# Nanobody variants against a bacterial HTH hxlR-type domain-containing protein

Target sequence: MATGKKDASCPVETTLKVIGGKWKVLIIHFLLEDTKRFGELAKCLGRISPKTLAQQLRELEEDGVIAREVFAQVPPKVEYTITSLGITLSPILHAMADWGTFLEARQEKTKRTSRNSSPAD

Starting nanobody (VHH) sequence: QVQLQESGGGLVQPGGSLRLSCAASGFRLSVYRMSWVRQAPGEGREWVSSIEPLSDYTYYADSVKGRFTIARDNVKNTLYLLMDSLKSDDTAVYYCARHTFLSRDYSSWGQGTQVTVSS

The predicted pose of the binder on its target:
Amino acid sequence: MATGKKDASCPVETTLKVIGGKWKVLIIHFLLEDTKRFGELAKCLGRISPKTLAQQLRELEEDGVIAREVFAQVPPKVEYTITSLGITLSPILHAMADWGTFLEARQEKTKRTSRNSSPAD
Amino acid sequence: QVQLQESGGGLVQPGGSLRLSCAASGFRLSVYRMSWVRQAPGEGREWVSSIEPLSDYTYYADSVKGRFTIARDNVKNTLYLLMDSLKSDDTAVYYCARHTFLSRDYSSWGQGTQVTVSS
């Protein structure tokens, strides 16, 4: 078993390890809304391979952000649910979106100003 | 399926009070940033108030500060807007709206409830 005491160099890096990549924020988004089965998540995410989705869900489960539950029924039902830990990411992700929106607006203003005054371009 | 249903609008005299409600279904209201947005006849949408997910942090447009209060009841899964000291300028259709972190715009809207302030 590997020790984890050296891997966490700063708190923001710990957060990025959990939510990083293309798919994990999207998965969190849909599970914040409701518990979903694998196929439902695949539909919500669109063009994700089943292999990639399974890997993303495993990593989120290992990080404690989601829970996987198997119901002993005929046929068996498997569901994915956001955990109480995972729910705490919501205000964080909203703040990240606010900053991204600000940056996009600033970039659009710079782009318009450059285009309007482009004797050099 | 996400649904938002506003109610509690009506006709009220200047200086009066109303409480708007927004019943949410298909999602847990507490885990999203929620807003009230209003639209007066012939005008664009105007943000009124927001409440942050998982907290009591609230924000208000300058035009309503000190008069309006946004609140959330997580047990009833319902958002409220308490409106006091109403003015004719507050006449509008009021919408309950949900934010997500994937969109610059609101992800879901209610049908609205009419508030009319007339002397």
């Amino acid at each position: 078993m590997a020790t984890g005491k050296k891997d966490a160099s700063c708190p923001v890096e710990t957060t990025l390890k959990v939510i990083g990549g293309k798919w994990k924020v999207l998965i969190i988004h849909f599970l914040l809304e409701d518990t979903k089965r694998f196929g439902e998540l695949a539909k919500c995410l669109g063009r994700i391979s089943p292999k990639t989705l399974a890997q993303q869900l495993r990593e989120l489960e290992e990080d404690g952000v989601i829970a996987r539950e198997v119901f002993a029924q005929v046929p068996p039902k498997v569901e994915y649910t956001i955990t109480s830990l995972g729910i705490t990411l919501s205000p964080i992700l909203h703040a990240m979106a606010d900053w991204g929106t600000f940056l996009e607006a600033r970039q659009e203003k710079t782009k318009r100003t450059s285009r309007n005054s482009s004797p050099a371009d | 399926q996400v649904q938002l249903q506003e109610s509690g609008g009506g006709l009220v005299q200047p200086g009066g009070s109303l409480r708007l409600s927004c019943a949410a279904s298909g999602f847990r209201l507490s885990v999203y940033r929620m807003s009230w947005v209003r639209q007066a006849p012939g005008e664009g949408r105007e943000w009124v108030s927001s409440i942050e997910p998982l907290s009591d942090y609230t924000y208000y447009a300058d035009s309503v500060k000190g008069r309006f209060t946004i609140a959330r009841d997580n047990v009833k899964n319902t958002l409220y807007l308490l409106m006091d000291s109403l003015k004719s300028d507050d006449t509008a259709v009021y919408y309950c709206a949900r934010h997500t972190f994937l969109s610059r715009d609101y992800s879901s809207w209610g049908q609205g409830t009419q508030v009319t302030v007339s002397s």

The site lay on the target's helices, spanning Val25 to Glu33 and Ile87 to Glu104. It combined hydrophobic side chains with two histidines, His29 and His94, and the acidic Glu33, Asp98 and Glu104. The starting binder reached it with all three CDR loops. Numbering is sequential along each chain and follows no antibody scheme.

All structures and effects on binding were computed predictions, not measurements.

## Variant 1: P53S + F101T

Predicted affinity decreased sharply with P53S + F101T. In the starting binder, CDR2 Pro53 rested against target Ser90 and Pro91, while CDR3 Phe101 contacted target Val25, His29, Leu32, Leu93 and His94. The variant could not be placed reliably, perhaps because two nonpolar rings had given way to small polar side chains.

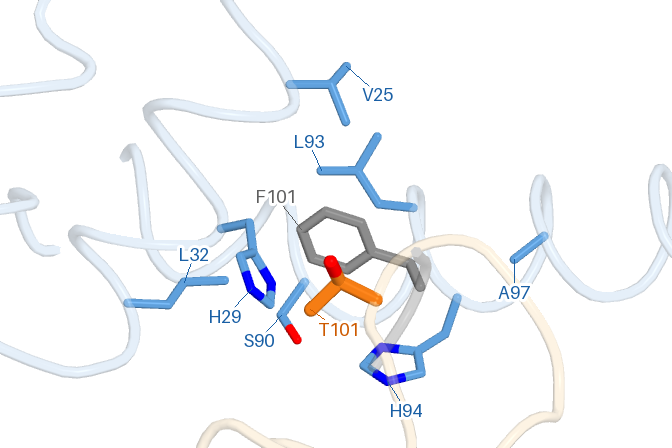
F101T laid onto the earlier pose near target His29, Leu93 and His94, with the old side chain gray, the new orange and target residues blue. In every panel, a dashed line is a polar contact in that particular model; the text counts only contacts that most of the models share.

## Variant 2: V31S + P53Q

V31S + P53Q was predicted to be strongly deleterious. CDR1 Val31 had touched target Ile87 and made a backbone hydrogen bond with target Ser90. No dependable pose emerged. Both substitutions added polarity where nonpolar side chains had packed, but their effects could not be separated.

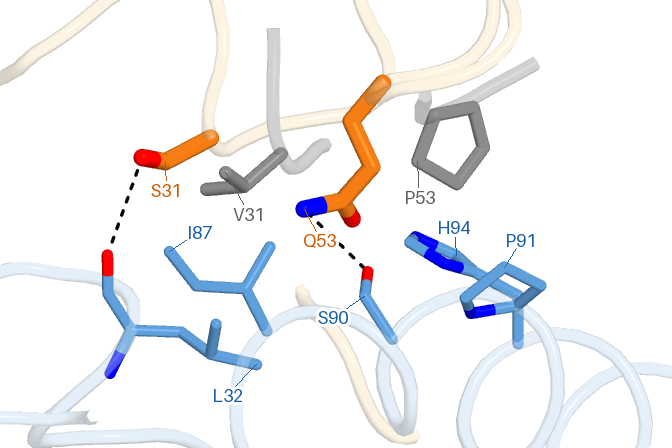
V31S + P53Q with target Ile87, Ser90 and Pro91.

## Variant 3: L102I

L102I increased predicted affinity and became the running best. In CDR3, isoleucine met target Leu26 and His29 just as leucine had, while binder Arg104 lost its packing against target Thr101. The contacts did not explain the gain, although branching closer to the backbone may have suited the loop.

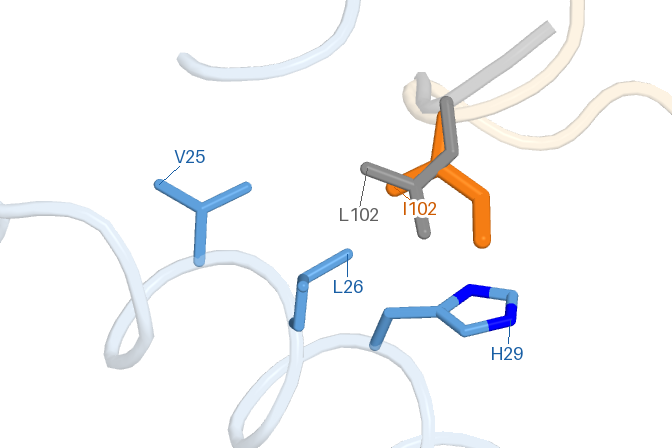
L102I beside target Val25, Leu26 and His29.

## Variant 4: R33I + P53R

R33I + P53R was predicted to be very harmful. CDR1 Arg33 had lain against target His94 and formed a salt bridge with target Asp98, which isoleucine cannot do. Meanwhile, a long, charged side chain replaced the binder's compact Pro53. Either change could explain why no convincing complex was obtained.

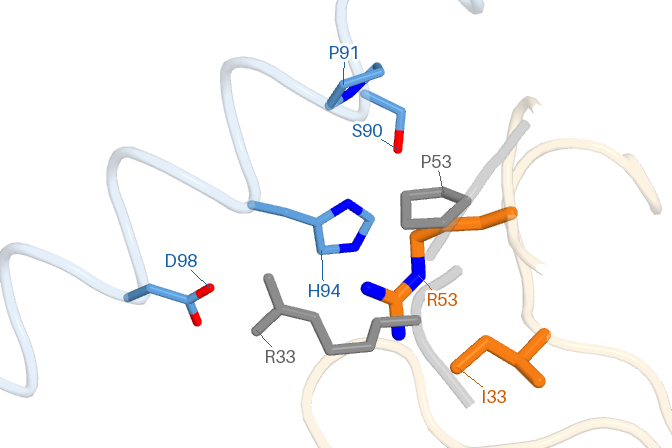
R33I + P53R with target Ser90, Pro91, His94 and Asp98.

## Variant 5: F101T

On its own, F101T decreased predicted affinity. Threonine kept contact with target Leu93 and His94 and hydrogen-bonded to His29, but no longer reached Val25 or Leu32. Other contacts shifted: binder Thr100 left target His29, and binder Arg104 moved its salt bridge from target Glu104 to Asp98. The new polar contacts apparently could not replace the ring's broad packing.

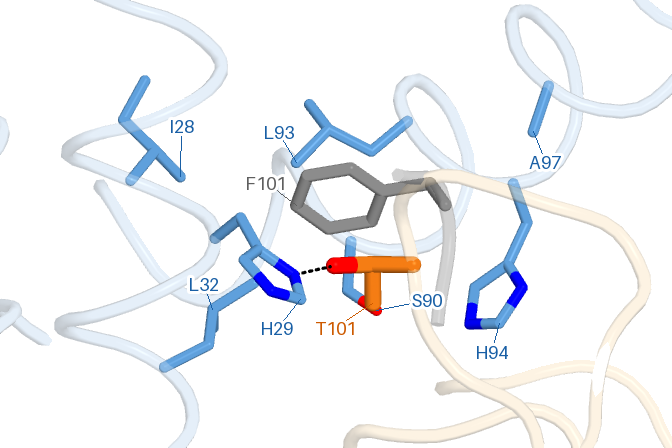
F101T among target His29, Leu32, Leu93 and His94.

## Variant 6: Y106P

Y106P was predicted to be beneficial and joined L102I in the running best. Neither tyrosine nor proline at this CDR3 position touched the target consistently, so contacts offered no explanation. Proline restricts backbone motion and may have steadied the loop.

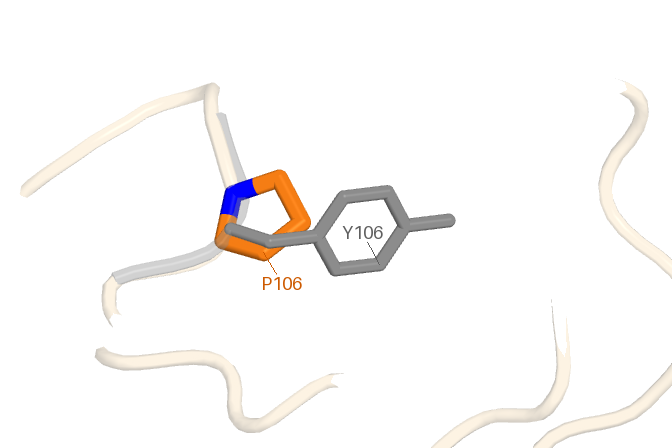
Y106P, with no target residue close enough to draw.

## Variant 7: Y57I + R104P

Predicted affinity increased with Y57I + R104P, and both were carried forward. CDR2 position 57 had no persistent target contact before or after. In CDR3, Arg104 gave up a salt bridge with target Glu104, and proline merely grazed target Thr101. Binder Val31 also lost contact with target Leu32. These losses did not explain the gain; loop stiffening was possible, but neither substitution could be credited alone.

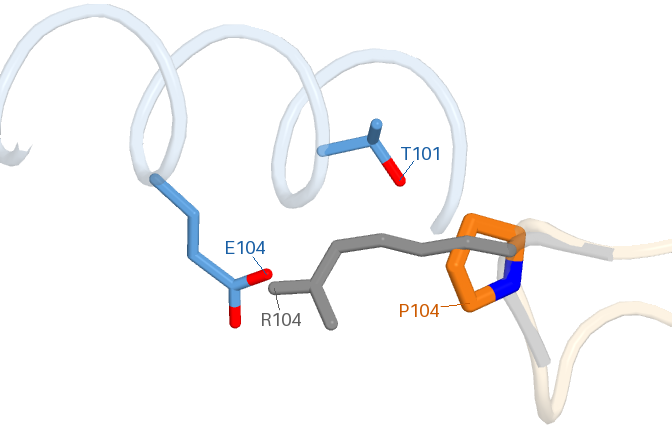
R104P near target Thr101 and Glu104.

## Variant 8: R33P

R33P caused a large decrease in predicted affinity and left the binder's placement uncertain. Proline could not reproduce arginine's salt bridge to target Asp98 and probably lacked the reach to cover target His94. It may also have distorted the CDR1 backbone.

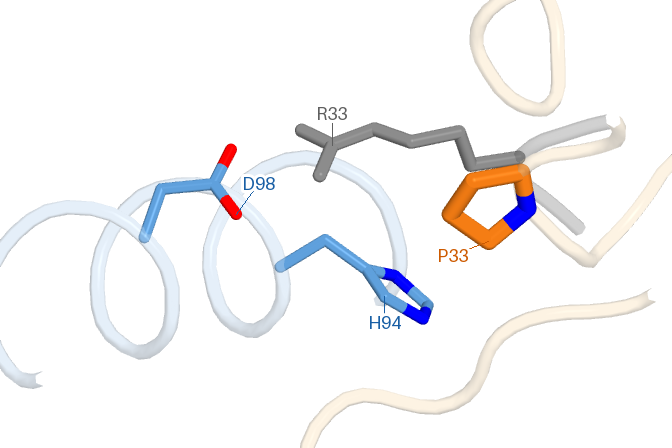
R33P with target His94 and Asp98.

## Variant 9: P53K

P53K was predicted to be highly deleterious. The close fit against target Ser90 and Pro91 gave way to an unresolved binding mode. A flexible, charged lysine probably suited this spot poorly, and CDR2 may have needed proline's rigidity.

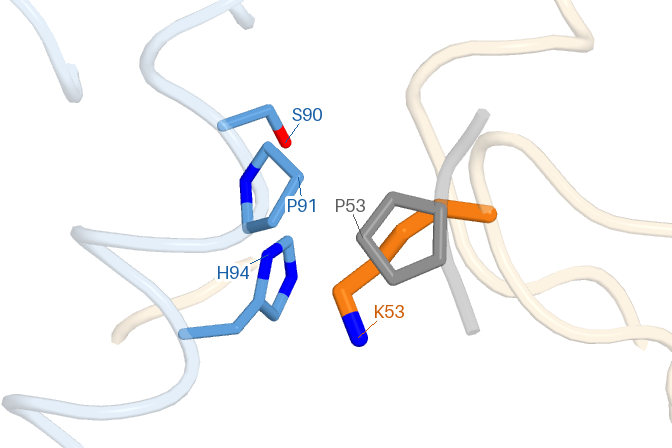
P53K near target Ser90, Pro91 and His94.

## Variant 10: T100V

T100V was predicted to be neutral and was not kept. At this CDR3 position, both side chains leaned on target His29. Valine is close to threonine in shape, so the result suggested that the hydroxyl contributed little.

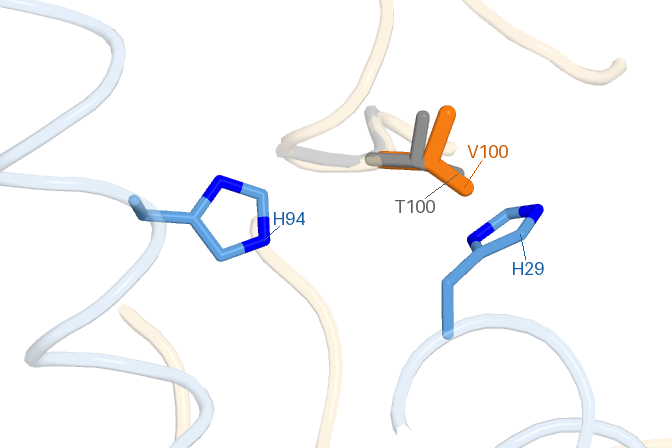
T100V with target His29 and His94.

## Variant 11: V31Y + P53L

With V31Y + P53L, predicted affinity decreased greatly. Binder Tyr31 reached target Leu32 as well as Ile87 but lacked the backbone hydrogen bond with Ser90. Binder Leu53 touched target Ile87 in addition to Ser90 and Pro91. The lost hydrogen bond or the lost proline constraint may have outweighed the extra hydrophobic contact.

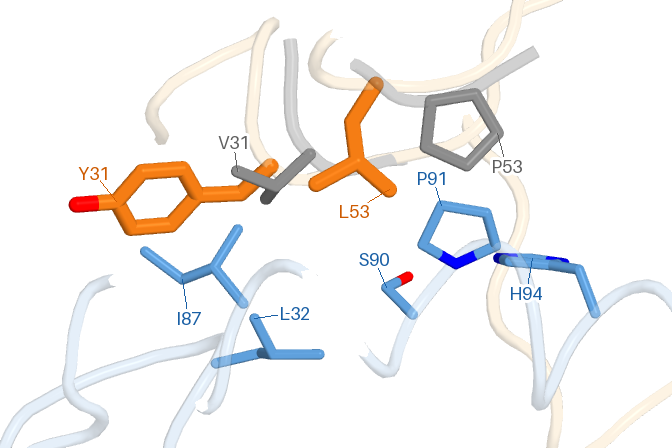
V31Y + P53L with target Leu32, Ile87, Ser90 and Pro91.

## Variant 12: R28L + F101L

R28L + F101L was predicted to be severely harmful, and no trustworthy pose resulted. CDR1 Arg28 had only brushed target Ile87, whereas binder Phe101 covered a broad patch that by now included target Ile28. Loss of the aromatic ring seemed the likelier cause, though the pair did not isolate it.

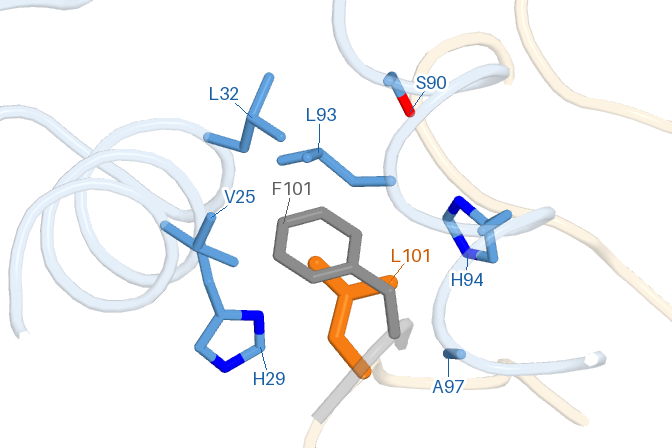
F101L among target Val25, His29, Leu32, Leu93 and His94.

## Variant 13: R98S

Predicted affinity decreased steeply with R98S. CDR3 Arg98 had formed a salt bridge with target Glu33, while the short, neutral serine made no lasting contact. Binder Tyr32 also lost its hydrogen bond to that glutamate's backbone, and binder Glu52 came close to the like-charged target Asp98. The arginine therefore appeared to help position the binder as well as supply charge.

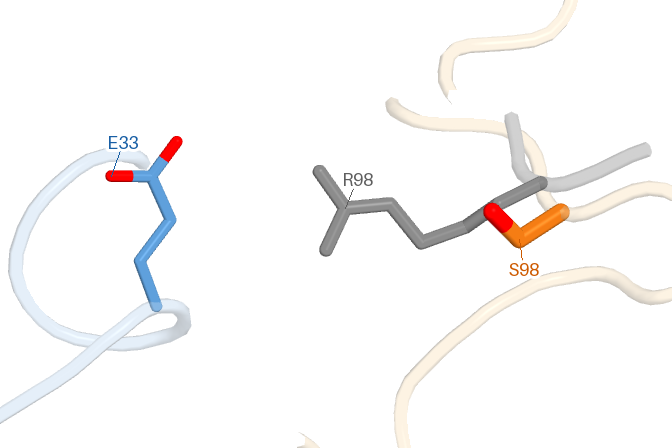
R98S with target Glu33.

## Variant 14: P53S + F101H

P53S + F101H was predicted to be strongly harmful. Both new side chains hydrogen-bonded to target Ser90, and binder His101 also bonded to target His94. However, histidine lost phenylalanine's contacts with target Val25, Ile28 and His29, and the salt bridge from binder Arg98 to target Glu33 broke. The binder seemed to lean toward one helix at the expense of the other.

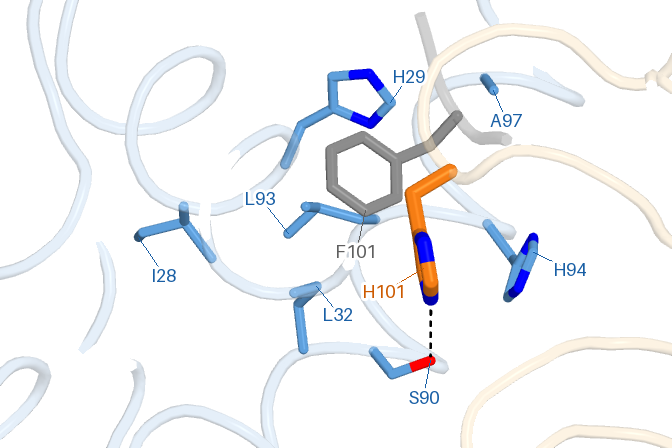
F101H with target Ile28, His29, Ser90 and His94.

## Variant 15: Y32D + R98H

Y32D + R98H decreased predicted affinity. In CDR1, tyrosine's hydrogen bond to the backbone of target Glu33 was exchanged for one from aspartate to target His94. Binder His98, shorter than arginine and usually uncharged, made no stable contact. Both links to target Glu33 were thus gone, a plausible cause of the decline.

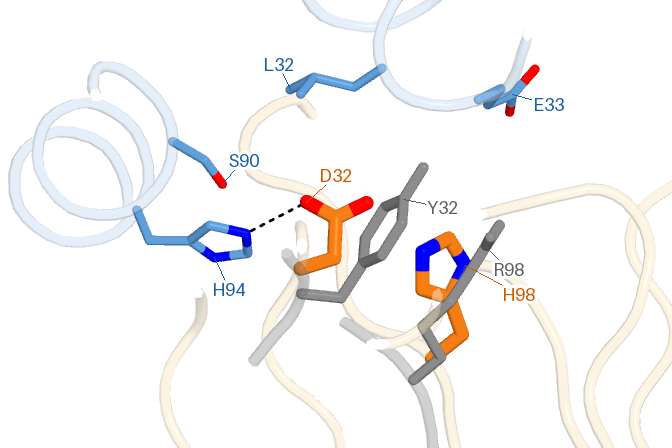
Y32D + R98H with target Leu32, Glu33, Ser90 and His94.

## Variant 16: F101S

A large decrease in predicted affinity followed F101S. Of the target patch that phenylalanine had covered, serine retained only Leu93, and binder Val31 came away from target Ile87. A new backbone hydrogen bond between binder His99 and target His94 apparently did little to offset the missing nonpolar bulk.

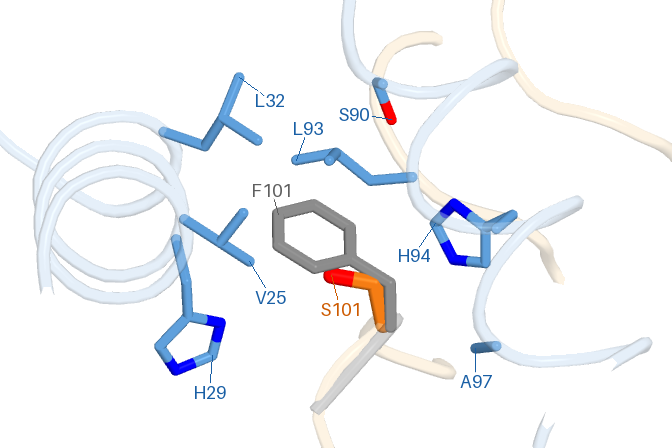
F101S among target Val25, His29, Leu32, Leu93 and His94.

## Variant 17: P53L

P53L alone was predicted to be very deleterious. Leucine still contacted target Ser90 and Pro91, and binder Phe101 gained contact with that serine, but binder Val31 lost its backbone hydrogen bond to it. The same bond had vanished with V31Y + P53L, suggesting that leucine was enough to disturb the neighbouring loop's fit.

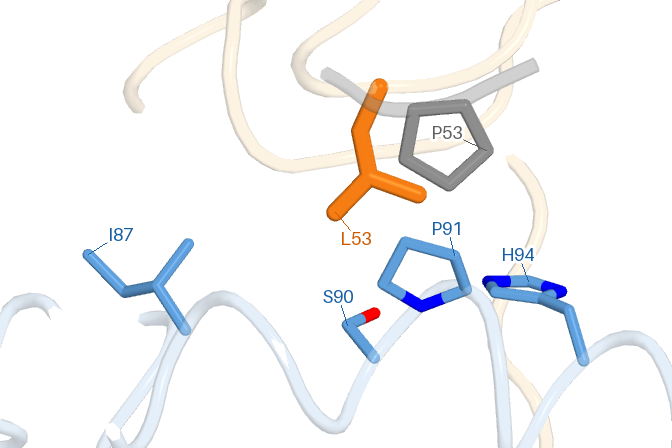
P53L beside target Ile87, Ser90, Pro91 and His94.

## The final design

The overall best was variant 7, carrying Y57I + L102I + R104P + Y106P. Its predicted affinity was far higher than that of the start, and its interface was modelled with confidence. Binder Ile102 touched target His29 there, but no longer Leu26.

Final sequence: QVQLQESGGGLVQPGGSLRLSCAASGFRLSVYRMSWVRQAPGEGREWVSSIEPLSDITYYADSVKGRFTIARDNVKNTLYLLMDSLKSDDTAVYYCARHTFISPDPSSWGQGTQVTVSS

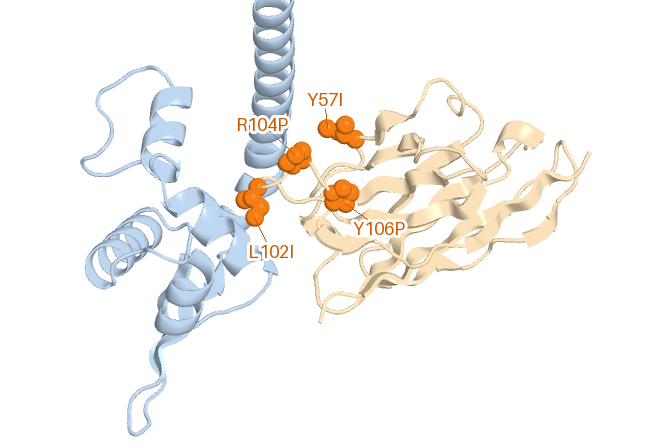
The whole final complex, with the target pale blue, the binder pale orange and side chains that differ from the start as orange spheres.

## What this target wants from a binder

The predictions favored a large, nonpolar aromatic side chain at binder position 101, where phenylalanine bridged the helices bearing target His29 and His94. They also favored two long, positive side chains: binder Arg33 paired with target Asp98, and binder Arg98 with target Glu33. Against target Ser90 and Pro91, the compact, rigid binder Pro53 was preferred to both lysine and leucine. Binder Val31 and Leu54 covered target Ile87, and binder Tyr32 added a hydrogen bond, though none of these three was varied alone.

Elsewhere in the binder, the predictions favored isoleucine over leucine at 102 and accepted threonine or valine at 100. Proline was favored at 106, and at 104 in company with Ile57, all positions with little or no target contact in the final design. The changes to avoid were smaller or more polar residues at binder position 101, replacement of Pro53, and removal of Arg33 or Arg98. New hydrogen bonds or extra packing did not make up for those losses in predicted affinity.